# Designing an antibody Fv against a Blautia transcriptional regulator

The starting design is an antibody Fv, made of VH and VL domains, modelled against a transcriptional regulator from Blautia.

Target: MKDKRCGEKINQRRKEKGLKVEELADLCHIRPGYMRQILSGNVPSLSVLVNICRVLNITTDYIFEITDEGGKDEQIISRINKLTPKQKDLLLHLLDSFNEFDQGDI

Starting design: VH: QVQLVESGGGLVKPGGSLRLSCAASGFTFSSVSMNWVRQAPGKGLEWVGRIYTKAVDYTTDHAAPVKGRFAISRDDSENTLYLQMNSLKTEDTAVYYCTTLLLTGSSNTFSYSFVWGQGTMVTVSS VL: DIQMTQSPSSLSASVGDRVTITCRAGQSVYSGLNWYQQKPGKAPKLLIYAISNLQSGVPSRFSGSGSGTDFTLTISSLQREDFATYYCQQTLGPWSFGGGTKVEIK

All structures and binding outcomes here are computed estimates, and none has been measured. Numbering is sequential along each chain. Binder residues carry a VH or VL label, and unlabelled residues belong to the target.

At the start, VH Val32, VH Ser33, VH Tyr52 and VH Leu101 surround His29 in a target loop, while VH Thr59, VH Thr60 and VH Asp61 make polar contacts with nearby Arg31. CDR-H3 lies against the helical residues Leu27, Arg54 and Val55, and VL meets Lys20, Glu22 and Glu23. Each trial modifies the best design so far, called the template.

Trial 1. VH Ser33Ala/Phe110Ile probably leaves the binder holding the target more tightly, by prediction, and becomes the template. The alanine gives up a side-chain hydrogen bond to His29 but keeps the backbone one. The isoleucine touches Leu19 as well as Leu27, and VH Asn108 gains hydrogen bonds to Arg13 and Lys17. Neither replacement can be credited alone.

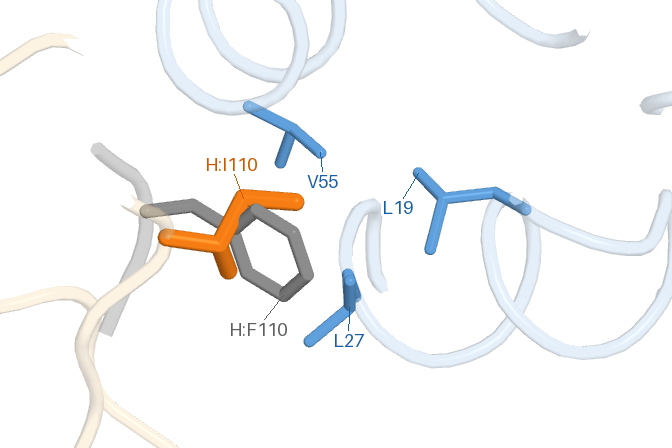
VH Phe110Ile, with the old side chain gray, the new one orange, and target Leu19, Leu27 and Val55 blue. In every panel, a dashed line is a polar contact in that particular model; some don't hold up in repeat predictions, and the text doesn't count them.

Trial 2. VH Tyr52Arg makes predicted binding far weaker. This CDR-H2 tyrosine lies against His29, Ile30 and Arg31, whereas the arginine variant cannot be placed reliably. Losing the ring and bringing a positive charge near Arg31 may both hurt.

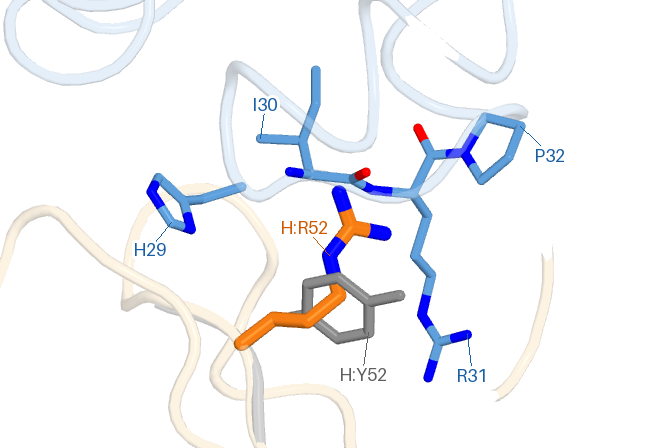
VH Tyr52Arg laid onto the template's pose, beside His29, Ile30 and Arg31.

Trial 3. Relative to the template, VH Leu101Lys/VL Tyr30Ser seems to leave modelled complex formation about unaffected and is not kept. The lysine trades packing against Leu27 and His29 for a salt bridge to Asp26, retaining the backbone bond to His29. The smaller serine touches Glu23 but loses Lys20. Gains and losses may cancel.

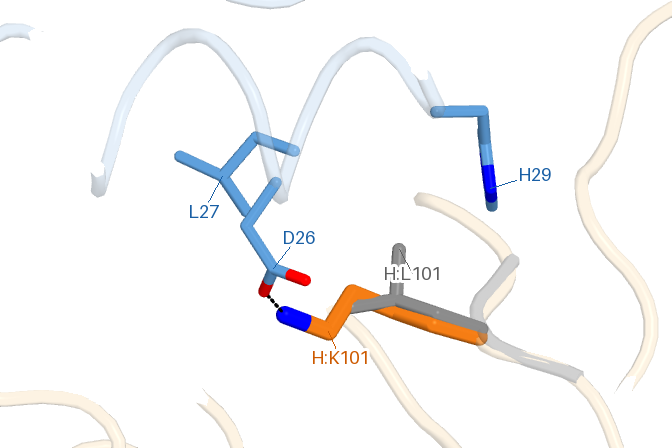
VH Leu101Lys with Asp26, Leu27 and His29.

Trial 4. The VH Ala55Met/Leu103Trp variant looks like a far worse binder than the template in prediction. Methionine presses against Ser47, Val48 and Asn51, where alanine only skimmed the surface, and tryptophan exchanges contact with Arg54 for Leu27. The binder shifts and loses hydrogen bonds to Asn51 and Arg31, suggesting that the added bulk fits poorly.

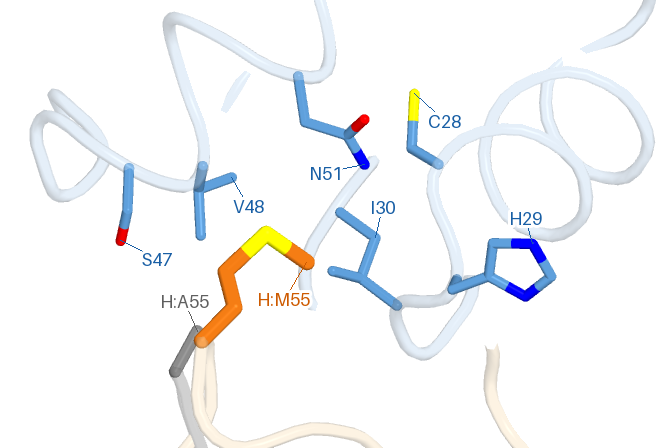
VH Ala55Met near Ser47, Val48 and Asn51, with the template laid onto the new pose.

Trial 5. The binder bearing VH Tyr52Trp/VL Leu92Lys is predicted to fall far below the template. The original residues rest on the His29 loop and Glu22, respectively. No dependable arrangement emerges for the variant, so contacts cannot explain the loss.

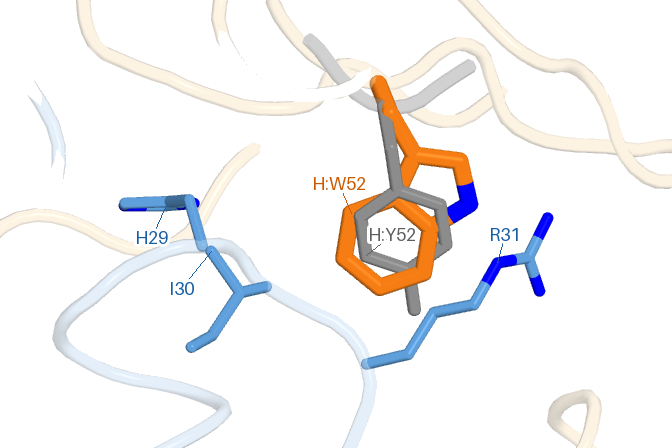
VH Tyr52Trp with His29, Ile30 and Arg31.

Trial 6. VH Leu103Pro/VL Leu92Tyr is expected to leave the binder holding much less tightly. The VH leucine covers Arg54 and Val55, and the VL leucine meets Glu22. Proline might distort CDR-H3, but the variant's placement is too uncertain to tell.

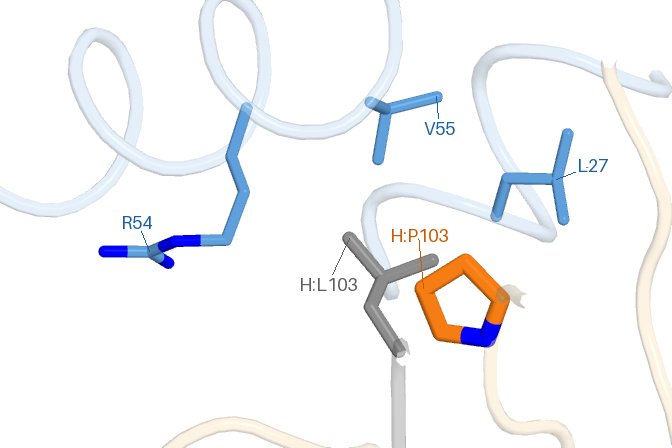
VH Leu103Pro with Leu27, Arg54 and Val55.

Trial 7. VH Ile110Val/VL Tyr30Arg makes computed binding much weaker. Valine, one carbon smaller, loses the packing against Leu19 and Leu27. Arginine loses Glu23 and stays beside Lys20, where like charges may repel. VH Asn108 also drops a hydrogen bond to Lys17.

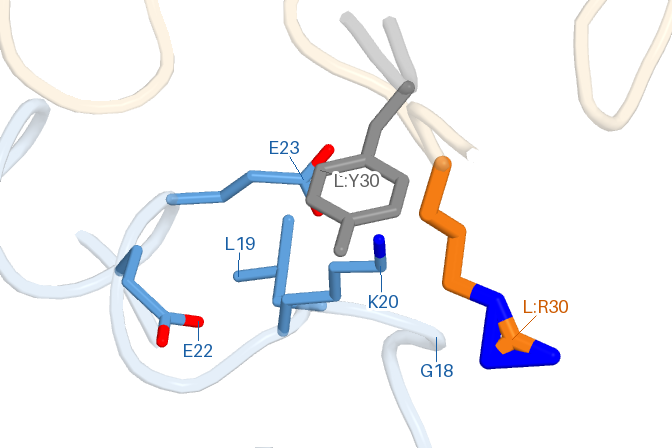
VL Tyr30Arg with Lys20, Glu22 and Glu23.

Trial 8. Relative to the template, VH Thr59Tyr/Tyr112Ile seems to strongly disfavor the modelled complex. In the template, the threonine hydrogen-bonds to Arg31 and the tyrosine covers Leu27. Either contact could matter, but the variant yields no trustworthy structure to compare.

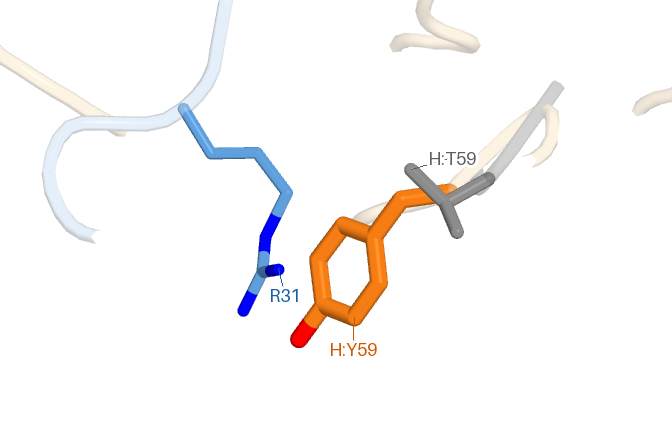
VH Thr59Tyr beside Arg31.

Trial 9. The VH Ala33Gly/VL Gly93His variant looks like a far worse binder in the calculations. Glycine keeps the backbone bond to His29 but has no methyl group to pack there. Histidine, replacing a glycine that grazed Asp26, finds no stable partner. Hydrogen bonds to Asn51 and Lys17 disappear elsewhere.

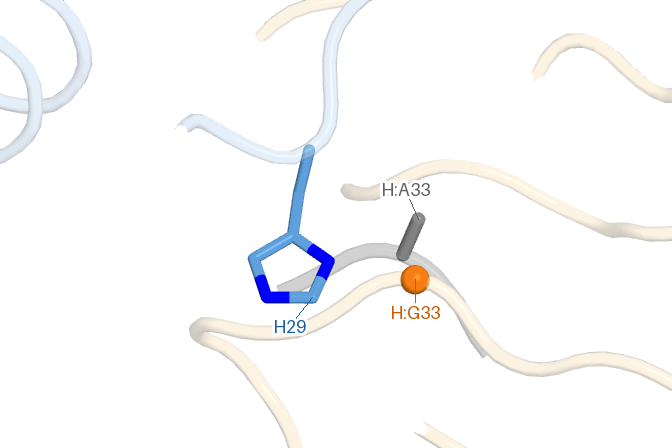
VH Ala33Gly beside His29.

Trial 10. The binder bearing VH Val56Asp is predicted to outperform the template and takes its place. Valine lay against Ile30 and Tyr34. Aspartate keeps Tyr34 and engages Arg31 through a salt bridge and a hydrogen bond to its backbone. This pairing of opposite charges apparently outweighs the loss of the polar contacts from VH Thr59, VH Thr60 and VH Asp61 to the same arginine.

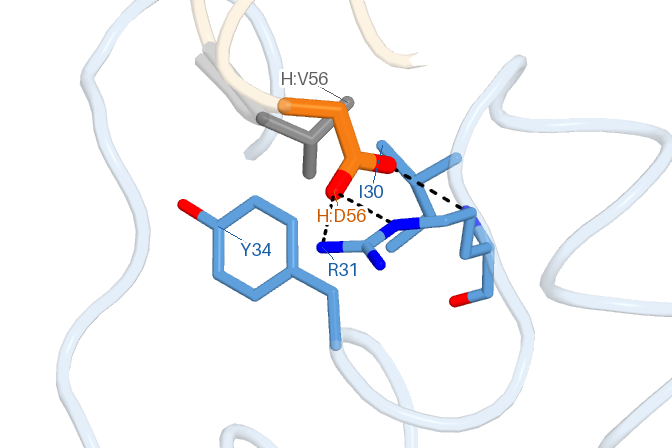
VH Val56Asp with Ile30, Arg31 and Tyr34.

Trial 11. VH Asp56Val/Ile110Tyr probably loosens the binder's hold, as modelled. The older contacts to Arg31 return, and tyrosine touches Leu19 and Leu27, where the template's isoleucine now reaches only Leu19. Given trial 10, losing the aspartate is a likely cause.

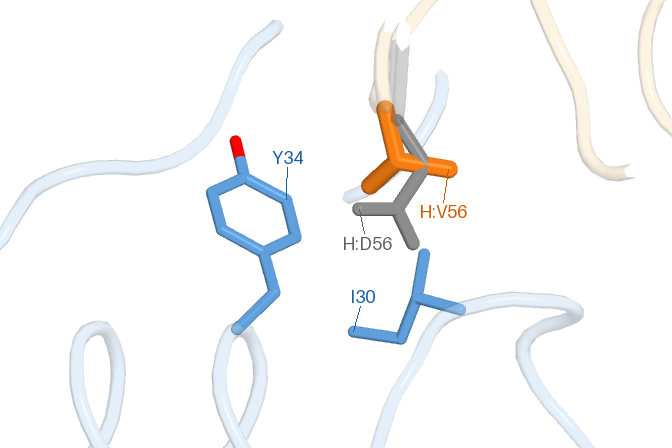
VH Asp56Val near Ile30 and Tyr34, with the template laid onto the new pose.

Trial 12. VH Ser30Tyr/Ile110Phe makes little difference to predicted binding and is not kept. Tyrosine brushes Ser47, where serine had no lasting contact. Phenylalanine rests on Val55 instead of Leu19, and VH Asn108 loses hydrogen bonds to Lys17 and Asn57.

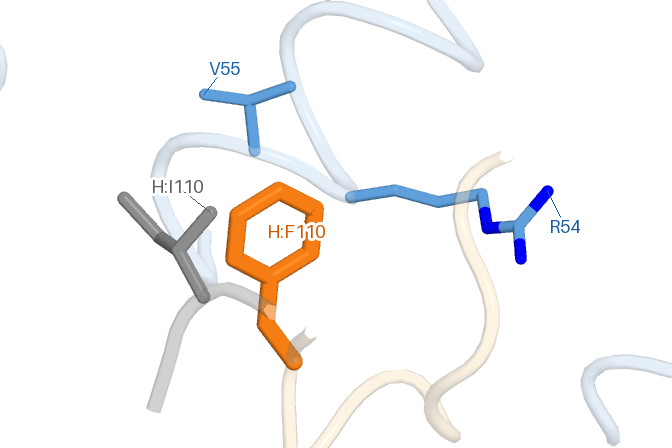
VH Ile110Phe near Arg54 and Val55, with the template laid onto the new pose.

Trial 13. Relative to the template, VH Ser30Tyr/VL Thr91His seems to favor complex formation in the model, and both replacements carry forward. The tyrosine now packs against Ser47. In CDR-L3, histidine hydrogen-bonds to Asp26, which the shorter threonine scarcely reached, and VL Leu92 moves from Glu22 to Asp26. Trial 12 hints that the histidine matters, but its own second replacement prevents a clean comparison.

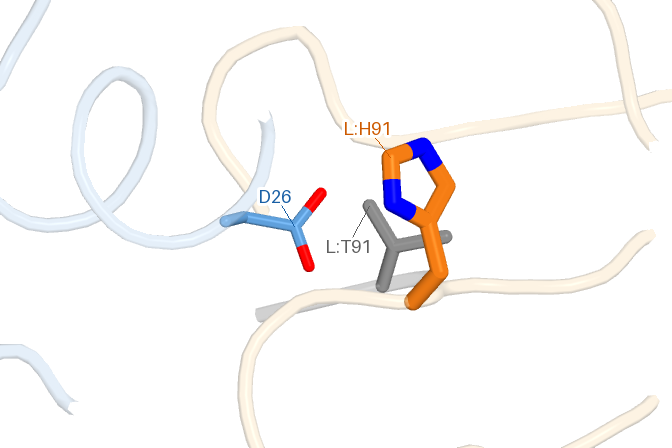
VL Thr91His beside Asp26.

Trial 14. The VH Ala55Ile variant looks like a worse binder in prediction. Isoleucine packs against Tyr34 and Val48, which alanine only grazed, but VH Asp56 loses Tyr34, and hydrogen bonds to Asn51 and Lys17 go. As may be true in trial 4, filling this space seems to unsettle other contacts.

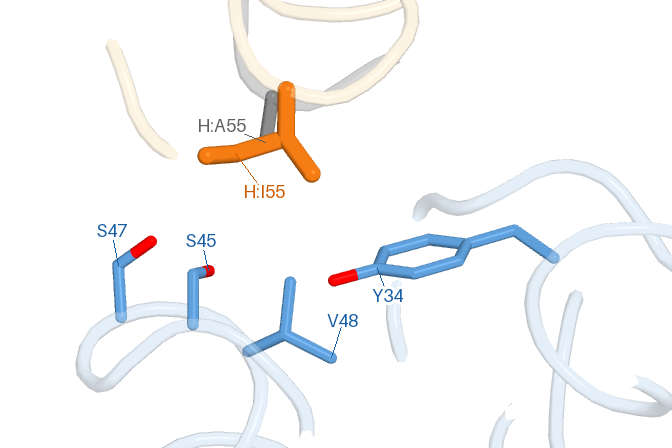
VH Ala55Ile near Tyr34 and Val48, with the template laid onto the new pose.

Trial 15. The binder bearing VH Ser106Arg/Ile110Leu is predicted to perform much like the template, which stays. Serine hardly met Asn57, and arginine finds no consistent partner. Leucine contacts Val55 instead of Leu19. VH Asn108 loses its bonds to Arg13 and Lys17, suggesting that they are dispensable.

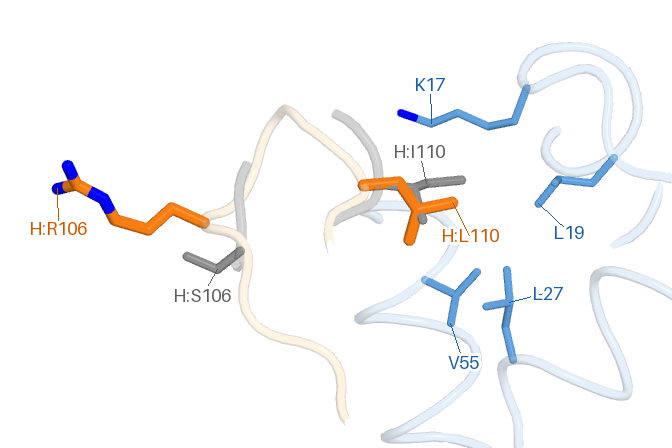
VH Ser106Arg/Ile110Leu with Lys17, Leu19, Leu27 and Val55.

Trial 16. VH Tyr52Trp/Asp56Tyr is expected to leave the binder less tightly bound. Tryptophan preserves the packing along His29, Ile30 and Arg31. The new tyrosine touches Arg31 and Tyr34 but lacks the aspartate's salt bridge and hydrogen bond. That is a plausible cost, even though VH Asp61 pairs with Arg31 again.

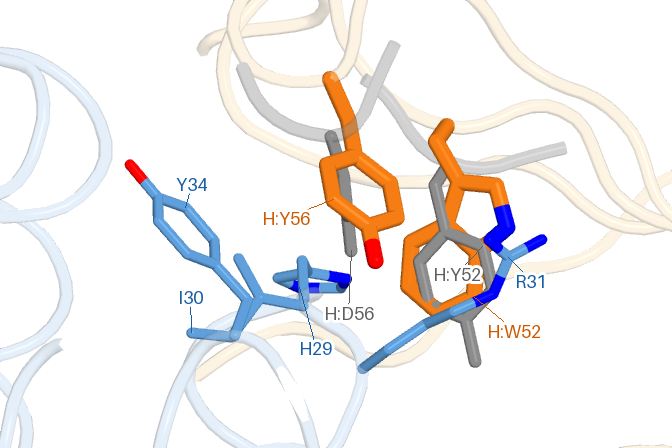
VH Tyr52Trp/Asp56Tyr with His29, Ile30, Arg31 and Tyr34.

Trial 17. VH Ser31Asn/Asn108Val leaves computed binding about the same and is not kept. The new asparagine retains the backbone bond to Asn51, adding a side-chain bond there and packing against Ser47. The nonpolar valine gives up the bonds to Arg13 and Lys17. These changes may offset each other, or both may matter little.

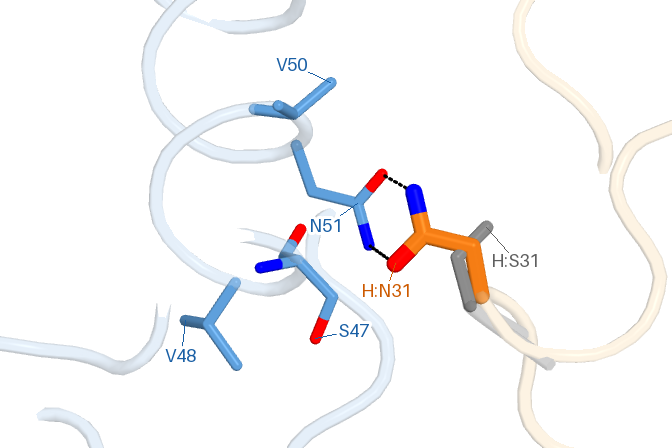
VH Ser31Asn with Ser47, Val48 and Asn51.

The best design overall comes from trial 13 and carries VH Ser30Tyr/Ser33Ala/Val56Asp/Phe110Ile and VL Thr91His. It is predicted to bind far better than the starting design, and its interface is modelled with confidence.

Final design: VH: QVQLVESGGGLVKPGGSLRLSCAASGFTFYSVAMNWVRQAPGKGLEWVGRIYTKADDYTTDHAAPVKGRFAISRDDSENTLYLQMNSLKTEDTAVYYCTTLLLTGSSNTISYSFVWGQGTMVTVSS VL: DIQMTQSPSSLSASVGDRVTITCRAGQSVYSGLNWYQQKPGKAPKLLIYAISNLQSGVPSRFSGSGSGTDFTLTISSLQREDFATYYCQQHLGPWSFGGGTKVEIK

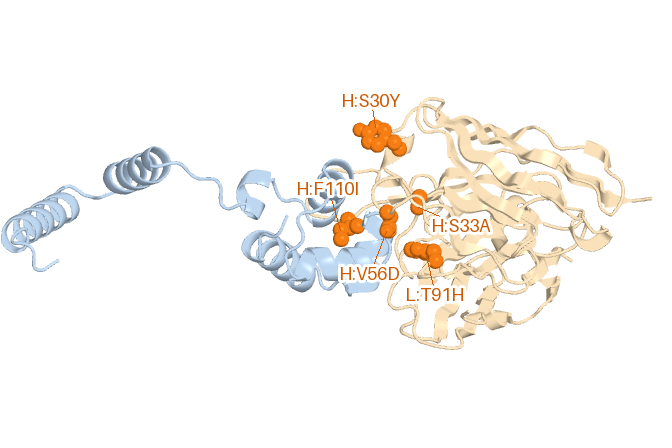
The final complex, with the target pale blue, the binder pale orange and side chains that differ from the start as orange spheres.

The predictions favor a binder that wraps the target loop from His29 to Arg31. The clearest gain comes from an acidic side chain at VH 56, facing Arg31. Tyrosine is preferred at VH 52, since every variant replacing it fares worse, and a small alanine at VH 55 does better than isoleucine.

Paired replacements give less certain support to alanine at VH 33, tyrosine at VH 30 against Ser47, and a hydrogen-bonding histidine at VL 91 facing Asp26. In CDR-H3, the favored design keeps VH Leu103 and VH Tyr112 against the target's helices and a sizeable hydrophobic residue at VH 110, while VH 101, VH 106 and VH 108 appear more forgiving. The predictions argue against arginine at VH 52, extra bulk at VH 55 and removing the charge at VH 56.